Q: The target is a bacterial DUF4258 domain-containing protein: MKIKFSFHAIERIKERGIEKSIIFDAIASPDKMETSSVKSDRFLFKKIYFNLQHKRDHLLIIVCEKEEDVLKVITIIDTSKISKHF

The starting nanobody is: QVQLVESGGGVVQPGRSLRLSCAASGSIDDINLMGWYRQAPGKQRELVASINAIVGGTNYADSVKGRFTISRDNSKNTMYLQMNSLKPEDTAVYYCYALAFIEISPNVYKRTTYWGQGTQVTVSS

The predicted pose of the binder on its target:
Amino acid sequence: MKIKFSFHAIERIKERGIEKSIIFDAIASPDKMETSSVKSDRFLFKKIYFNLQHKRDHLLIIVCEKEEDVLKVITIIDTSKISKHF
Amino acid sequence: QVQLVESGGGVVQPGRSLRLSCAASGSIDDINLMGWYRQAPGKQRELVASINAIVGGTNYADSVKGRFTISRDNSKNTMYLQMNSLKPEDTAVYYCYALAFIEISPNVYKRTTYWGQGTQVTVSS
Repeated sequence: MKIKFSFHAIERIKERGIEKSIIFDAIASPDKMETSSVKSDRFLFKKIYFNLQHKRDHLLIIVCEKEEDVLKVITIIDTSKISKHF
Repeated sequence: QVQLVESGGGVVQPGRSLRLSCAASGSIDDINLMGWYRQAPGKQRELVASINAIVGGTNYADSVKGRFTISRDNSKNTMYLQMNSLKPEDTAVYYCYALAFIEISPNVYKRTTYWGQGTQVTVSS
């Protein structure tokens, strides 16, 4: 399986200073995974991780769409409000 | 290419401990994630524990939380699974695995999985 990052996702990763290995972790071993029933193969991979800059746990949400053998990372969301969005 | 060599399996009584080791060699710089799967007789292979090879974050299956500890010796590219308070339900073949994410073109990564040969853990009175 291939993983492709959209330009928007790359900008969000840089902006938040998130190590790419944490994104790969969230895809490979999510704490929670949600799928959309509305349209397409849209997936949310949710991973709680320790944010070194803020010195606290954050929730990382990877928004993806799957097409054949490609997982397309559309964007990421990084938030300290874990219970609100988990 | 990555080669994974497991050791440390055996037969033990309930409540005892074992420590599994997995040594990685070859093209190890591309490894993102290492860990352990297990397969009991008649069951599907299941994730036991994993560790991020870069930042050190760990994950555990609910059935082993608080009893098993995964760790890594970065200088030797060796991963360990300390298994405490073993139960008969932990009886399985334990497989070391590694995930590599290799950039094959700009912003496109190929996921590659490597498996060890497996080591038997048997917990019985």

A: Every structure and binding outcome here is predicted by a model, not measured.

Q: True or false: with the starting design as the reference, the binder edits Phe101→Tyr + Asn107→Ser + Tyr109→Gln change predicted binding very little.

A: False; it deteriorates sharply. In the reference, binder Phe101 rests on target Ile3 and Phe24, and binder Asn107 on target Ile10. Binder Tyr109 packs against target Phe5, Lys20 and Phe24. The variant has no reliable pose, but glutamine plausibly covers that largely hydrophobic patch poorly.

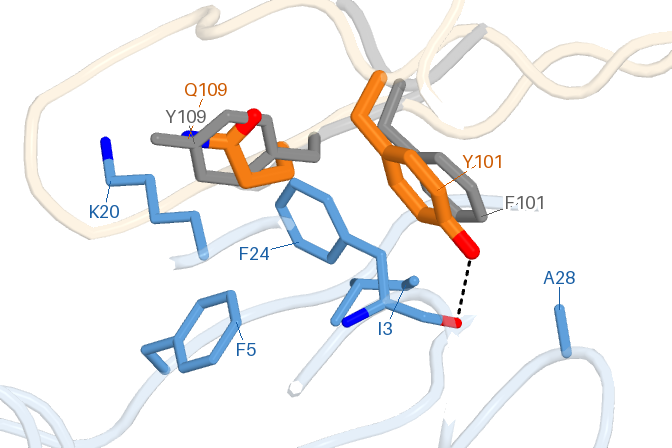
Tyr109→Gln and Phe101→Tyr near target Ile3, Phe5, Lys20 and Phe24, with old side chains gray, new ones orange and target residues blue. Dashes in these pictures mark polar contacts in a single prediction; only those that persist from model to model count as bonds in the text.

Q: Is Asn32→Ile + Asn107→Gly an upgrade?

A: No, a predicted downgrade. In CDR1, isoleucine touches target Phe24 and Asp25 but cannot make asparagine's hydrogen bond to the target's Ser21 backbone. In CDR3, glycine keeps the backbone bond to target Phe5 but loses Ile10. Several CDR2 contacts also disappear.

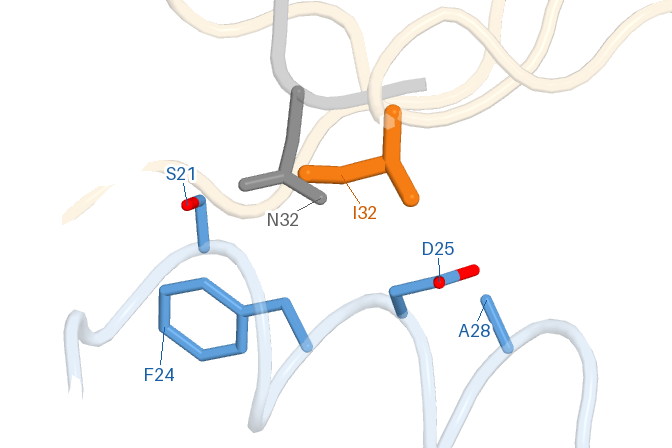
Asn32→Ile near target Ser21, Phe24 and Asp25.

Q: Suppose someone swaps in Asn32→Ile + Phe101→Tyr + Val108→Pro. Would binding benefit?

A: No, it is predicted to suffer badly. Binder Val108 normally touches target Lys4, between two residues that pair with the target's backbone. Proline might distort that stretch, though the model cannot place this variant confidently.

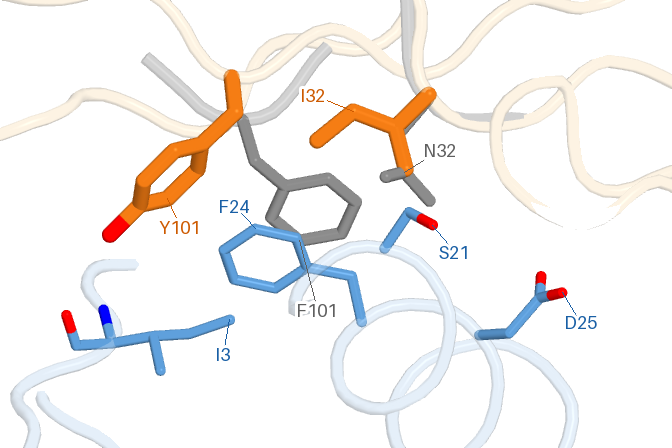
Asn32→Ile and Phe101→Tyr overlaid on the reference pose, near target Ile3, Ser21 and Phe24.

Q: Gain, loss or no change from Asn32→Tyr + Leu33→Ile + Ala53→Ser?

A: A large predicted loss. Binder Tyr32 keeps target Phe24 but gives up both packing and hydrogen bonding with Ser21, which may be the cost. Binder position 33 only grazes the target before and after, and 53 makes no lasting contact.

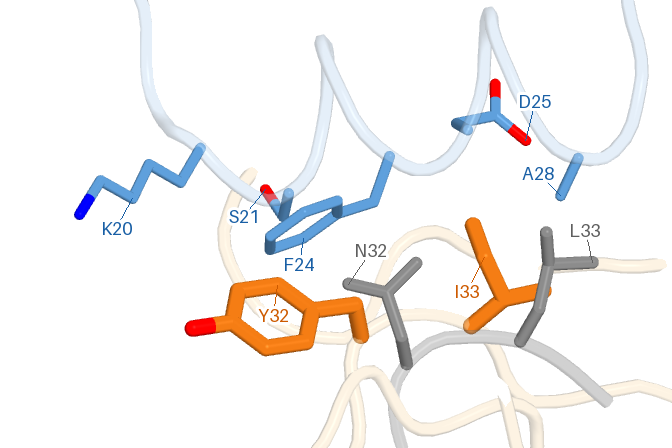
Asn32→Tyr and Leu33→Ile near target Ser21, Phe24, Asp25 and Ala28.

Q: My colleague thinks Asn32→Ile + Asn107→Asp binds more poorly than the reference. Is that so?

A: Yes, far more poorly in the prediction. Binder Asp107 keeps asparagine's contacts and adds a salt bridge to target Lys20. However, binder Ile32 loses target Ser21, and CDR2 sheds contacts with target Glu19, Ser21 and Ile22. The new charge pair apparently cannot compensate.

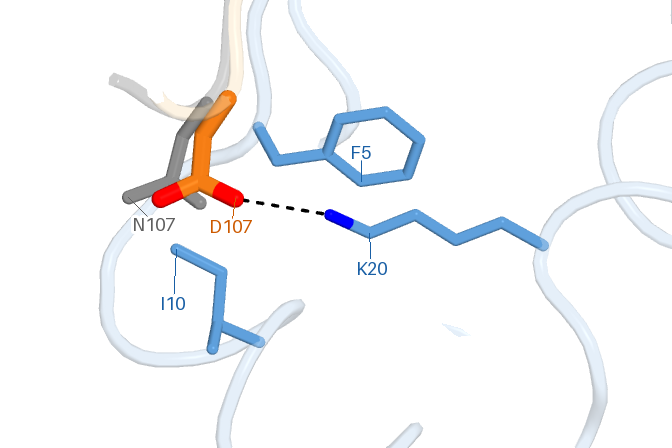
Asn107→Asp near target Phe5, Ile10 and Lys20.

Q: Is the Phe101→Ile + Ile104→Asp + Tyr109→Trp variant predicted to be the better binder?

A: No, predicted much worse. With no dependable pose, explanations are guesses: tryptophan may be too bulky for tyrosine's site, and aspartate removes a hydrophobic side chain that lies against target Lys2.

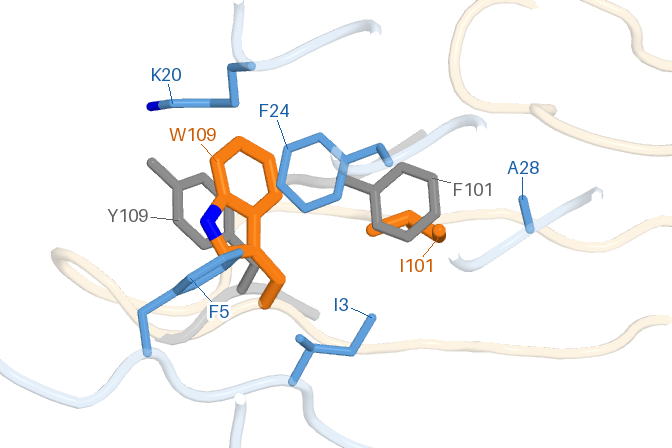
Tyr109→Trp and Phe101→Ile near target Ile3, Phe5, Lys20 and Phe24.

Q: True or false: Asn32→Ser + Tyr109→Arg makes little difference.

A: False; predicted binding falls steeply, and the pose is uncertain. Arginine would put a positive charge where the tyrosine ring meets target Phe5, Phe24 and the already positive Lys20, probably a poor match.

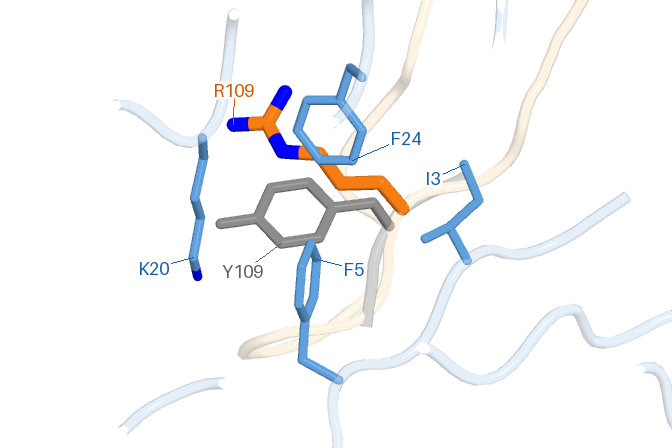
Tyr109→Arg near target Phe5, Lys20 and Phe24.

Q: Is Asn32→Arg + Tyr109→Ser an upgrade?

A: No, a downgrade in the model. Binder Ser109 retains the backbone bond to target Ile3 and touches Phe24, but seems too small to reach Phe5 and Lys20. Binder Arg32 meets target Ser21 without the hydrogen bond. The pose shifts, bringing CDR3 onto target Ile27 and Ala28 while CDR2 loses contacts.

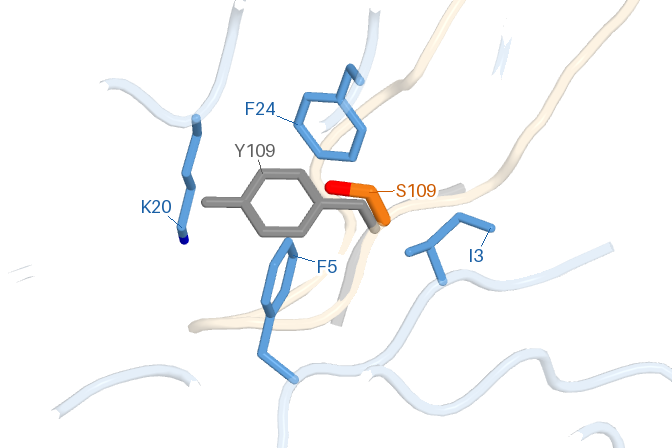
Tyr109→Ser near target Ile3, Phe5, Lys20 and Phe24.

Q: Suppose the edits are Asn32→Ile + Phe101→Tyr + Asn107→Gly. Would that help?

A: No, the model gives a large downgrade. The binder gives up side chains that meet target Ser21 and Ile10, but no trustworthy pose emerges to show which edit matters most.

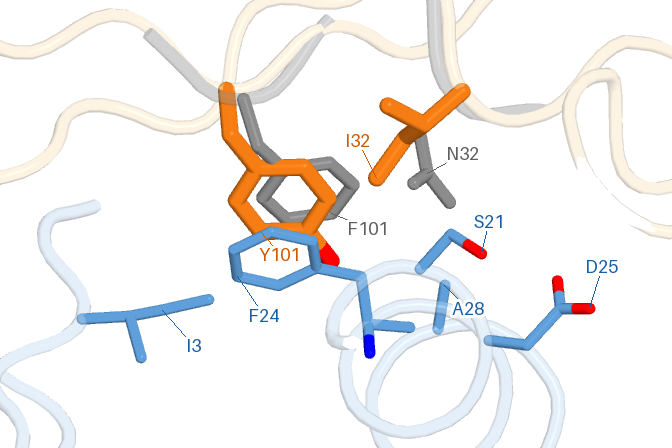
Phe101→Tyr and Asn32→Ile overlaid on the reference pose, near target Ile3, Ser21 and Phe24.

Q: Gain, loss or no change from Asn59→Thr + Tyr109→Leu?

A: A heavy predicted loss, with no settled pose. Binder Asn59 only brushes the target, so suspicion falls on position 109. Leucine is hydrophobic, but lacks tyrosine's flat ring and the hydroxyl available to target Lys20.

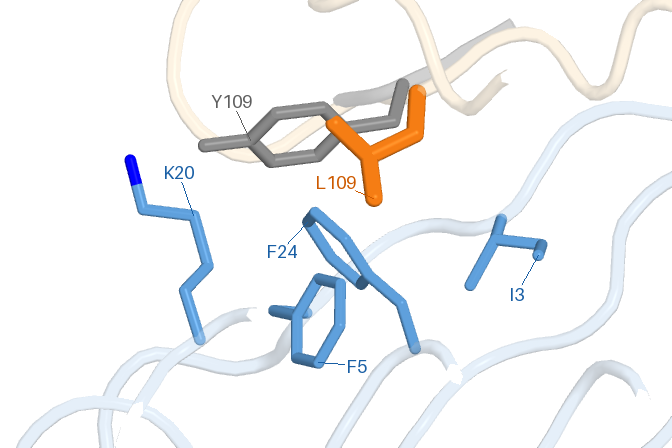
Tyr109→Leu near target Phe5, Lys20 and Phe24.

Q: My colleague expects Asp30→Ser + Phe101→Tyr + Arg111→Pro to weaken binding. Do you agree?

A: No, it is predicted to bind more strongly, and becomes the reference. Binder Tyr101 keeps target Ile3 and Phe24. Binder Pro111 packs against target Met1 in place of a backbone bond, while binder position 30 has no stable contact either way. Some CDR1 and CDR2 contacts vanish, so the contacts do not explain the gain. Proline might stiffen CDR3 helpfully.

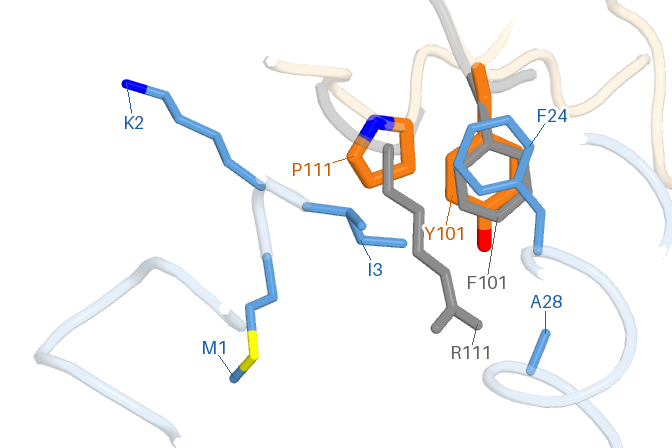
Phe101→Tyr and Arg111→Pro near target Met1, Ile3 and Phe24.

Q: Is Ile104→Leu + Val108→Phe + Tyr109→Arg predicted to beat this new reference?

A: No, predicted far worse, and it cannot be placed reliably. The edits alter side chains lying on target Lys2 and Lys4, and again replace the ring beside target Phe5 and Phe24 with a charge, the likeliest problem.

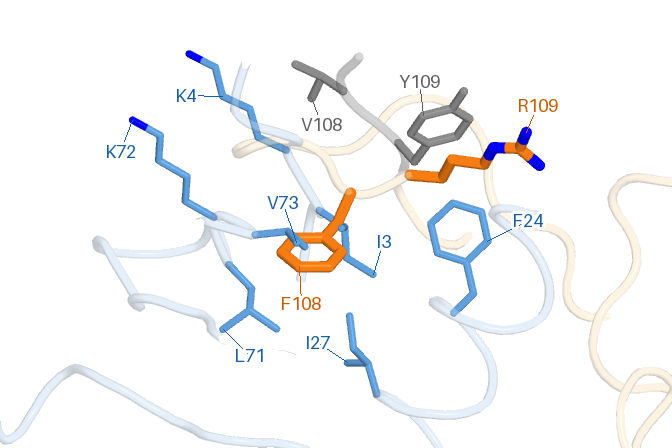
Tyr109→Arg and Val108→Phe overlaid on the reference pose, near target Ile3, Lys4 and Phe24.

Q: True or false: Asn32→Ile + Gly56→Asp + Val108→Pro leaves binding about the same.

A: False; computed binding deteriorates greatly, leaving no credible pose. In this reference, binder Asn32 only skims the target and binder Gly56 has no consistent contact. Proline may again disturb the stretch beside target Lys4, though its effect is not isolated.

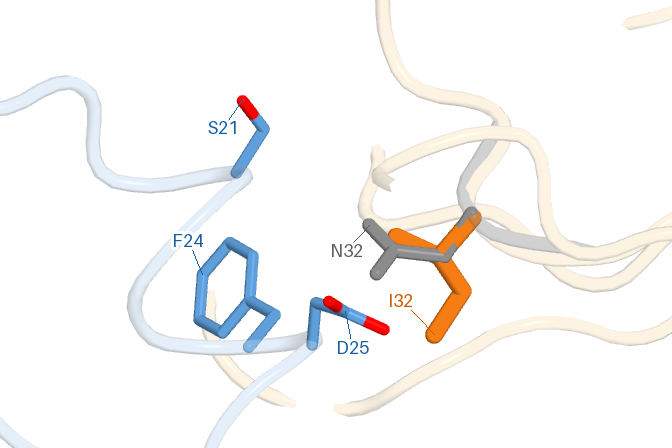
Asn32→Ile overlaid on the reference pose, near target Ser21, Phe24 and Asp25.

Q: Is Ile54→Val + Tyr101→Val an upgrade?

A: Yes, a predicted upgrade, and both edits carry forward. Each valine touches less: binder Val54 keeps target Ser21 but loses Ile22 and Asp25, and binder Val101 keeps target Phe24 but loses Ile3. Meanwhile, binder Asn32 gains packing on target Phe24 and a hydrogen bond to Asp25, which binder Leu33 now also touches. The smaller side chains may let CDR1 settle closer.

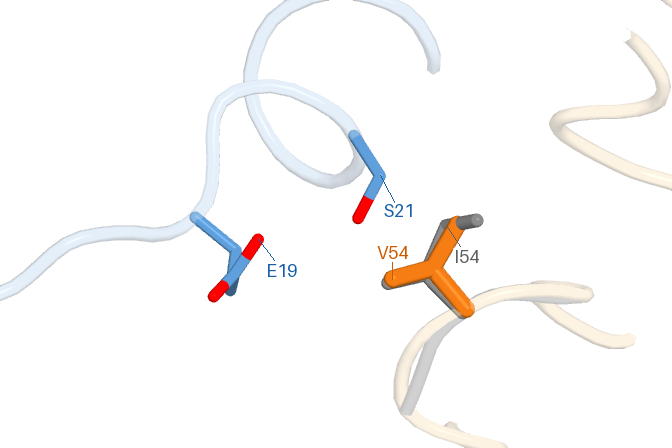
Ile54→Val near target Glu19 and Ser21, with the earlier binder overlaid on the new pose.

Q: Suppose someone adds Asn59→Arg + Leu99→Val. Would that improve binding?

A: No, it is a predicted downgrade. Binder Leu99 reaches target Ala28, apparently too far for the shorter valine. Binder Arg59 finds no steady partner, whereas asparagine brushes target Lys47. Binder Asn32 also loses its packing and its bond to target Asp25.

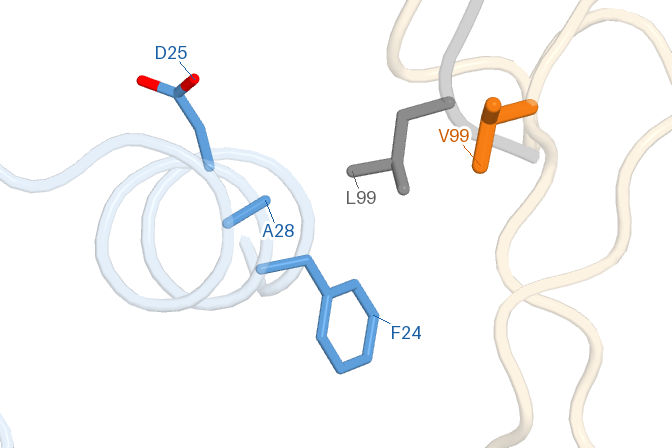
Leu99→Val near target Phe24, Asp25 and Ala28.

Q: Gain, loss or no change from Leu33→Ile + Gly57→Ala + Val108→Ile?

A: A predicted gain, making this the reference. Binder Ile108 spans target Lys2 as well as Lys4, plausibly using its extra carbon against their hydrocarbon stems. Binder Asn107 gains a hydrogen bond to the target's Phe5 backbone. Binder Ile33 stays on target Asp25, and binder position 57 still makes no regular contact. The gain comes despite binder Asn32 losing its hydrogen bonds.

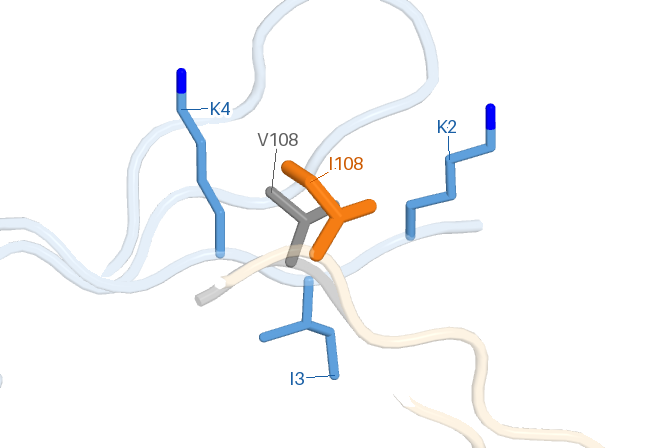
Val108→Ile near target Lys2, Ile3 and Lys4.

Q: Is Val54→Lys + Tyr109→Thr + Pro111→Leu a poorer binder, as my colleague suspects?

A: Yes, much poorer by prediction. Binder Thr109 keeps the backbone bond to target Ile3 but packs only against Phe24, and binder Lys54 loses target Glu19. Binder Leu111 restores a backbone bond to target Met1 and reaches Phe24, seemingly too little to offset the missing ring.

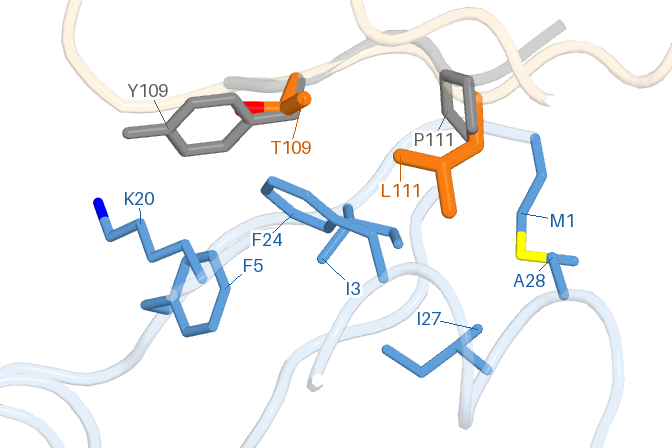
Tyr109→Thr and Pro111→Leu near target Met1, Ile3, Phe5, Lys20 and Phe24.

Q: Which design is best overall?

A: The one carrying Asp30→Ser + Leu33→Ile + Ile54→Val + Gly57→Ala + Phe101→Val + Val108→Ile + Arg111→Pro. It has a confidently modelled interface and is predicted to bind far better than the start: QVQLVESGGGVVQPGRSLRLSCAASGSIDSINIMGWYRQAPGKQRELVASINAVVGATNYADSVKGRFTISRDNSKNTMYLQMNSLKPEDTAVYYCYALAVIEISPNIYKPTTYWGQGTQVTVSS

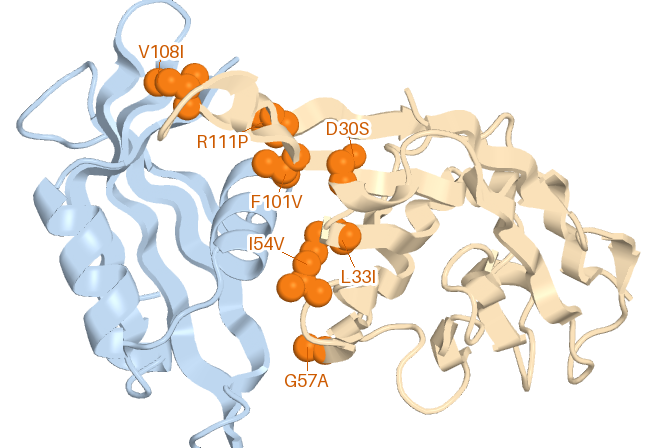
The final complex, with the target pale blue, the binder pale orange and side chains that differ from the start as orange spheres.

Q: What does this target want from a binder?

A: The predictions favor a CDR3 running along the target's first strand, hydrogen-bonding to the backbone of Ile3 and Phe5. Binder Tyr109 looks central, covering target Ile3, Phe5, Lys20 and Phe24. Around it, they favor polar Asn107 and nonpolar binder side chains: Ile104 and Ile108 against the strand's lysines, Pro111 on target Ile3, compact Val101 on target Phe24, and Leu99 long enough to reach target Ala28.

Along target Glu19, Ser21 and Asp25, they favor modestly sized binder residues: asparagines at 32 and 52, isoleucine at 33, and valines at 54 and 55.

They disfavor replacing binder Tyr109 or Asn32, shortening Leu99, or putting proline at 108. Because the edits always come in groups, each single-position preference remains an inference.